# Side-chain choices for a minibinder against an RNase regulator domain

How does a small helical protein grip a surface where greasy side chains lie among charged ones? It has to cover the nonpolar groups while leaving each charge with either water or a partner. That is the problem posed by this site on a Regulator of ribonuclease activity B domain-containing protein, where an acidic loop lies near an arginine-bearing helix.

Target sequence: MIEYLMVFPQRDDAEAVADELREDDLAQVRVVRDALAGEDDSEDHDWAVHVRVDTIEDPSSAPARALSDRFEAMATERGGWLDADPSAAG

Starting binder, 63 residues: PTKEEVIKALGASYVDNSSAKLKNERKTRSGEYSEEEAEEARKAIKVIEAMMATLLRMINALQ

The two are predicted to dock like this:
């Protein structure tokens, strides 16, 4: 199992990417409010798309790198980015 | 094409085949599909699994 995190400034962009990925049956997908803005007055949150792929075990493998490139492209197309190492951060 | 470009393309092909396998597996489990459709899905899964194994062998041979 490997995990990816895409981050977007806009909820609509995060939801659109998540909906696209759910159609593919490849991954389990959640959209979560980014906890980065832990202060109470924060209405301006980033939105994270947490992607879990169970069919690939090795994060350094060619399939895992291909997924990383695909998700990075999807994120940047909509003004977001791929978090470089979400699973190591715990 | 470079060796790295070939490895990347093979990895992308593996991902696409993995997705196709899962979609066909859903057809074998769902009550929404005919027996004919479920049988065609089982045949497709066998072909896809062979392709995925071949793709991994090619990737490993190039690394």
């Amino acid at each position: 199992m490997i995990e990816y995190l895409m981050v977007f400034p806009q909820r609509d962009d995060a939801e659109a990417v998540a909906d696209e990925l759910r159609e593919d049956d490849l991954a389990q997908v959640r959209v979560v409010r980014d906890a980065l803005a832990g202060e109470d007055d924060s209405e301006d949150h980033d939105w994270a798309v947490h992607v879990r792929v169970d069919t690939i075990e090795d994060p350094s493998s060619a399939p895992a790198r291909a997924l990383s490139d695909r998700f990075e492209a999807m994120a940047t197309e909509r003004g977001g980015w791929l978090d470089a190492d979400p699973s190591a951060a715990g | 094409p470079t060796k790295e470009e070939v490895i990347k393309a093979l990895g992308a092909s593996y991902v696409d085949n993995s997705s196709a396998k899962l979609k066909n597996e859903r057809k074998t489990r769902s009550g929404e599909y005919s027996e004919e459709e479920a049988e065609e899905a089982r045949k497709a899964i066998k072909v896809i699994e062979a392709m995925m194994a071949t793709l991994l062998r090619m990737i490993n041979a190039l690394q």

All structures and changes in binding here are computed from modelled interfaces, and none is measured. Each variant is built from and compared with the parent, the best design up to that point.

## S19->T + L22->F

On the binder's first helix, S19 hydrogen-bonds to the side chain and backbone of target D24, and L22 rests against target D25. What happens when they become threonine and phenylalanine?

Predicted binding is far weaker, and the parent stays. The variant has no reliable bound arrangement. Extra bulk may crowd the acidic loop, but neither substitution can be blamed alone.

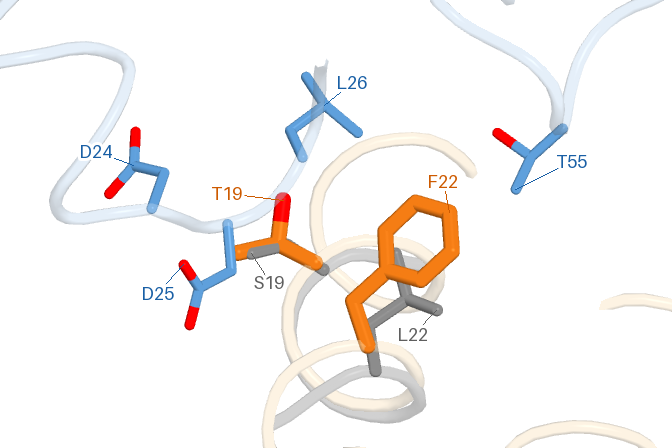
S19->T + L22->F near target D24, D25, L26 and T55, with old side chains gray, new ones orange and target residues blue. Throughout, dashed lines are the polar contacts of just the one model drawn; the discussion ignores those that don't recur across predictions.

## R26->V

Further along that helix, binder R26 forms a salt bridge with target D25. How does valine fare in its place?

It makes predicted binding much weaker and is dropped. The binder can no longer be placed with confidence, plausibly because a short, uncharged side chain cannot pair with the aspartate.

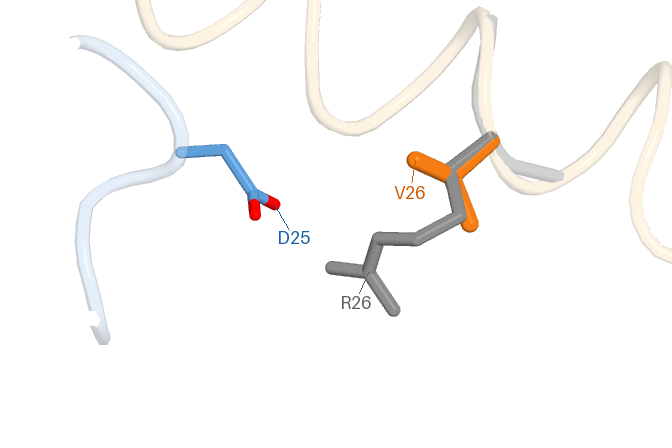
R26->V laid onto the parent's pose, beside target D25.

## K3->R + Q63->E

Binder K3, early in the first helix, has no steady target contact, while Q63, at the chain's end, only brushes target R65. What do arginine at 3 and glutamate at 63 do together?

Predicted binding is stronger, and this variant becomes the parent. Binder E63 forms a salt bridge with target R65, while R3 still lacks a steady partner. The new charge pair is a tempting explanation, but this variant cannot separate the two substitutions.

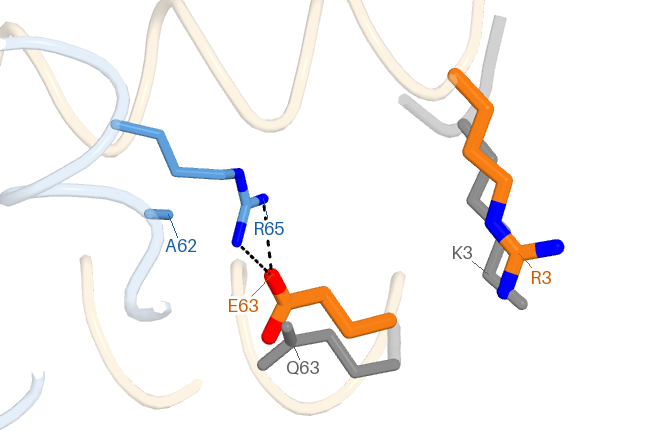
K3->R + Q63->E, with target A62 and R65.

## V15->I

Binder V15, midway along the first helix, lies against target P63 and L67. What follows from isoleucine, one carbon larger?

Predicted binding is about the same, so valine stays. Isoleucine keeps both contacts and also reaches target L26 and I56. The patch appears to have room for it, though touching more residues brings no clear gain.

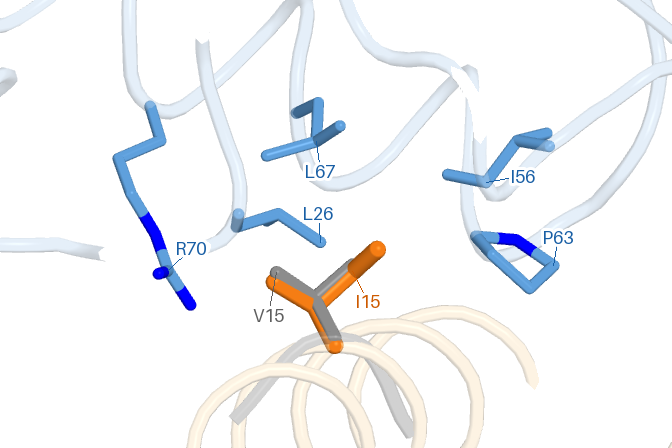
V15->I among target L26, I56, P63, L67 and R70.

## K8->A

In the first helix, binder K8 leans on target D69 and makes a salt bridge with it. What is the effect of alanine here?

The result is stronger predicted binding and a new parent. Binder A8 only grazes target A66, while binder L22 gains contact with target L26. Perhaps the helix settles better without the long lysine, and an exposed salt bridge may scarcely repay the cost of immobilizing a flexible side chain.

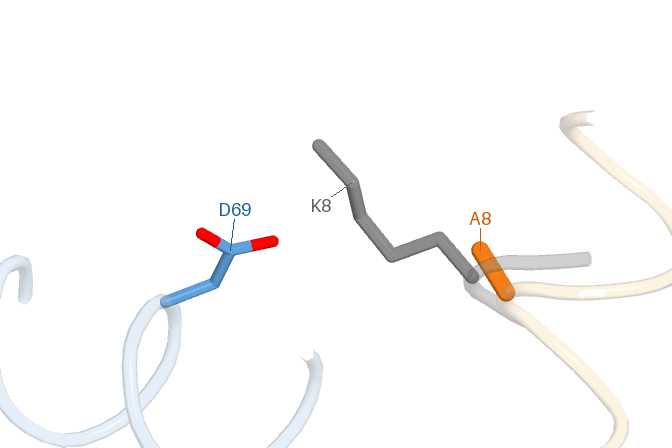
K8->A beside target D69.

## S19->N

In this parent, binder S19 hydrogen-bonds to the backbone of target D24. How does asparagine compare?

It leaves predicted binding essentially unchanged and is not kept. Binder N19 hydrogen-bonds to target D24 and the backbone of D25 and L26, and nestles against D24 and L26. Binder K23 also gains a hydrogen bond to the backbone of target E23. These bonds may merely replace ones made with water.

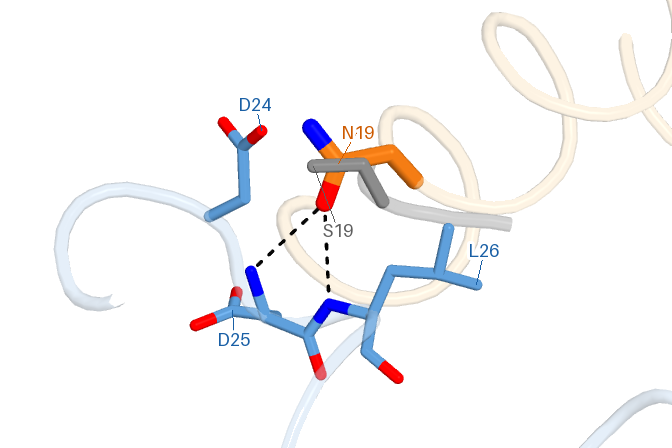
S19->N beside target D24, D25 and L26.

## V6->I

Binder V6 sits in the first helix without a consistent target contact. What does isoleucine do there?

Predicted binding holds level, and the parent is retained. Isoleucine makes no consistent contact either, which probably explains why so conservative a substitution matters little.

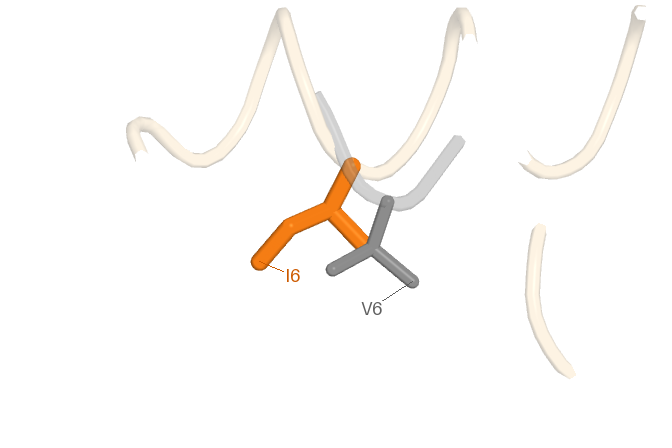
V6->I, with no target residue close enough to be drawn.

## E63->F

The binder's terminal E63 pairs with target R65. What if it becomes phenylalanine?

Much weaker predicted binding follows, so glutamate stays. No dependable complex emerges. The charge pair is necessarily lost, and a large nonpolar ring may also suit this polar spot poorly.

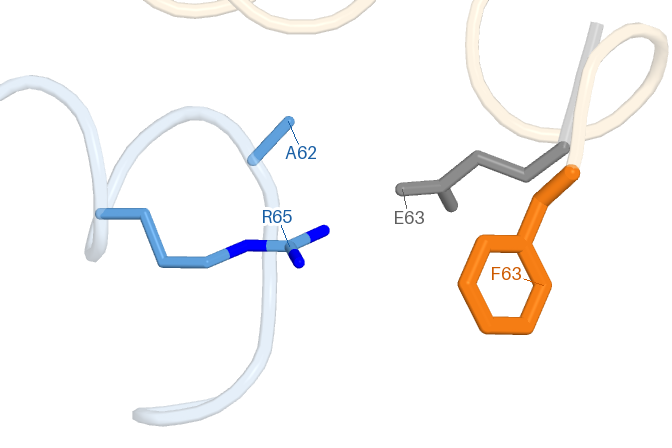
E63->F near target A62 and R65.

## G11->A

Binder G11, in the first helix, lightly touches target A62, P63 and A66. What comes of adding a methyl group to make alanine?

Predicted binding becomes far weaker, and glycine remains. Alanine presses against target A62 and P63. Although it usually stabilizes helices, here its methyl may hold the two proteins apart where they need to approach closely.

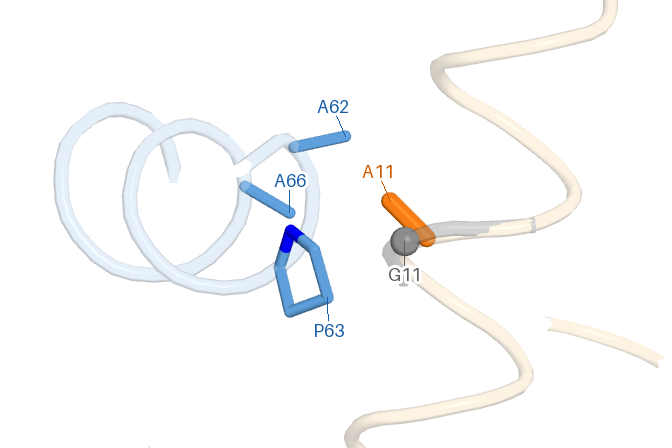
G11->A facing target A62, P63 and A66.

## Y14->R

One helical turn on, binder Y14 rests on target P63. How does arginine serve in that position?

The variant is set aside, with much weaker predicted binding and no trustworthy placement on the target. Aromatic rings stack well against proline, and a flexible, charged side chain probably cannot supply the same surface.

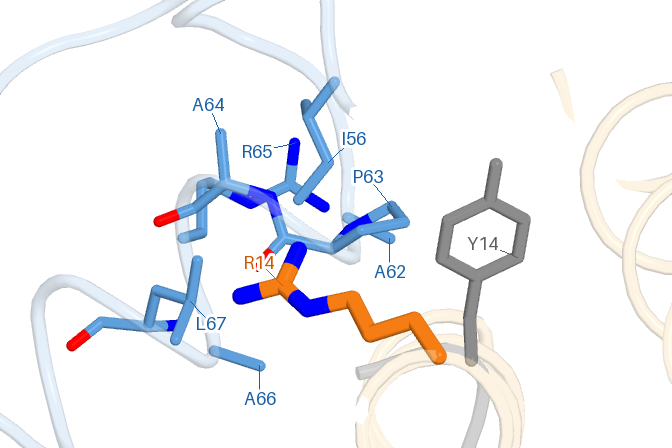
Y14->R laid onto the parent's pose, with target I56 and A62 through L67.

## G11->F

What does phenylalanine do in place of binder G11, which skims target A62, P63 and A66?

Predicted binding is far weaker, and the parent stands. The bound arrangement is uncertain, but together with the alanine result this suggests there is too little room for a side chain.

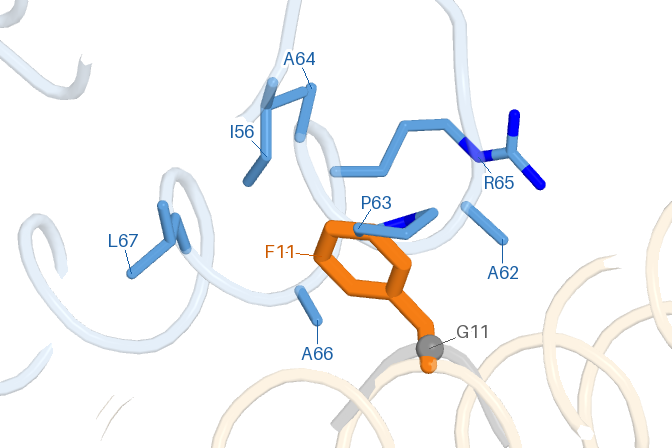
G11->F laid onto the parent's pose, with target I56 and A62 through L67.

## R26->Y

Binder R26 is salt-bridged to target D25. What happens with tyrosine, which is long and carries a hydroxyl?

Tyrosine gives much weaker predicted binding and is discarded. No convincing complex is found. Since valine fares similarly, the position seems to call for positive charge rather than size alone.

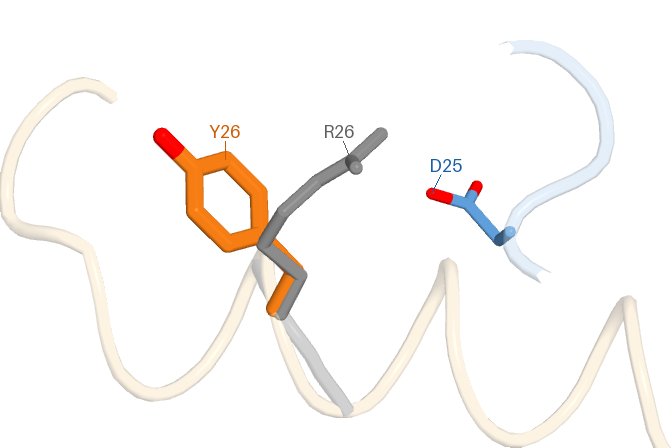
R26->Y laid onto the parent's pose, beside target D25.

## E63->A

What is the effect of shortening binder E63, the salt-bridge partner of target R65, to alanine?

Predicted binding is weaker, though less drastically than with phenylalanine, and glutamate is kept. Alanine has no lasting target contact. The cost may come from losing a long polar side chain near the arginine.

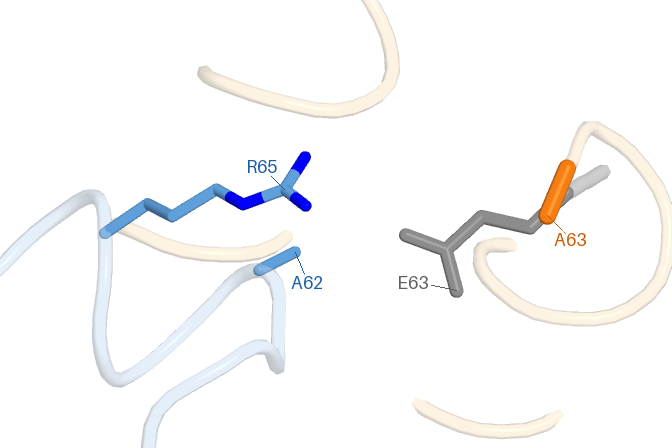
E63->A near target A62 and R65.

## S18->L

Binder S18, in the first helix, hydrogen-bonds to target T55. How does the design respond to leucine?

Predicted binding is far stronger, making this the new parent. Leucine fits against target L26, T55 and I56, and binder S19 gains a hydrogen bond to target D24. Burying this largely nonpolar patch is probably worth more than the serine's hydrogen bond.

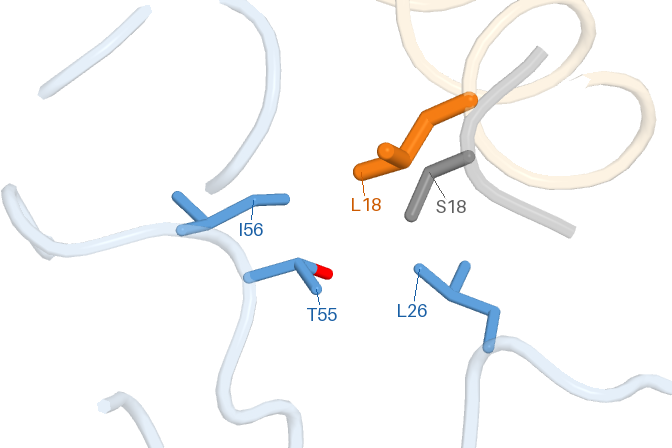
S18->L among target L26, T55 and I56.

## E63->Q

Binder E63 still pairs with target R65. What does returning it to glutamine, similar in shape but neutral, do?

There is little change in predicted binding, and the parent keeps glutamate. Glutamine makes no steady target contact, so the salt bridge seems dispensable in this parent, which cautions against crediting it for the gain from K3->R + Q63->E. Contacts do not explain why glutamine is tolerated and alanine is not, and the two come from different parents.

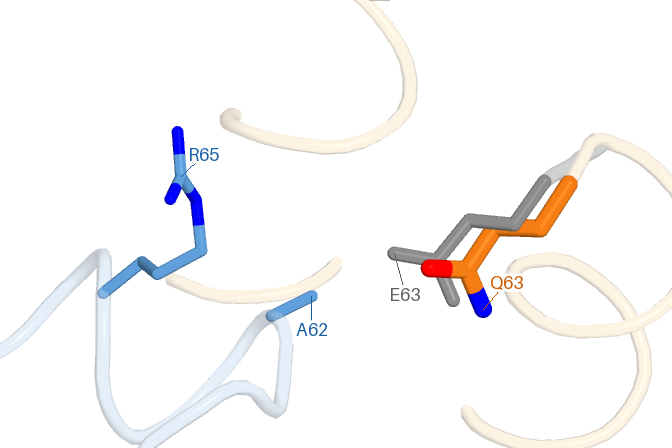
E63->Q near target A62 and R65.

## V15->E

Binder V15 sits against target P63 and L67. What if glutamate takes its place?

Predicted binding is much weaker, so valine is retained. The variant finds no well-defined position on the target. Given that isoleucine is tolerated, the likely problem is burying a charge against nonpolar residues.

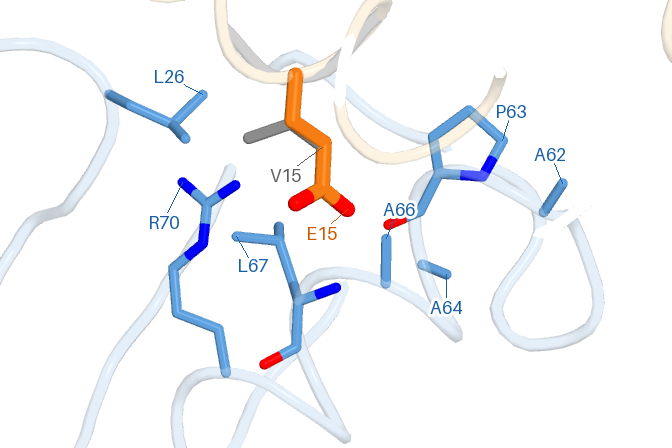
V15->E laid onto the parent's pose, with target residues including L26, P63, L67 and R70.

## What does this target want from a binder?

The best design overall carries K3->R + K8->A + S18->L + Q63->E. Its interface is modelled with confidence, and its predicted binding is far stronger than the starting design's.

Final sequence: PTREEVIAALGASYVDNLSAKLKNERKTRSGEYSEEEAEEARKAIKVIEAMMATLLRMINALE

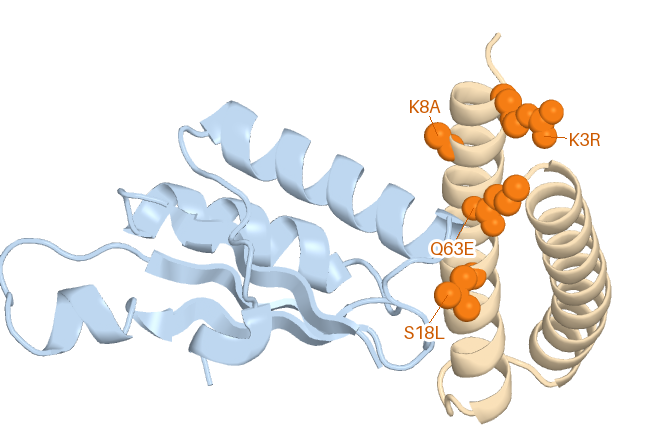
The whole final complex, with the target pale blue, the binder pale orange and side chains that differ from the start as orange spheres.

The predictions favor a nonpolar face on the binder's first helix: aromatic Y14 on target P63, valine or isoleucine at 15 against target P63 and L67, and leucine at 18 over target L26, T55 and I56. Binder L22 extends the packing to target D25, L26 and T55, and I59, on the second helix, meets target A62. Small residues are preferred earlier in the first helix, with glycine at 11 and alanine over lysine at 8.

Around this core, they favor polar partners, notably binder R26 for target D25. Binder D16 pairs with target R70, though no variant tests it. Serine or asparagine at binder position 19 suits target D24, and glutamate or glutamine serves at 63, near target R65.

The predictions argue against adding a side chain at binder position 11, putting arginine at 14 or glutamate at 15, removing the positive charge at 26, making 63 nonpolar, or combining threonine at 19 with phenylalanine at 22.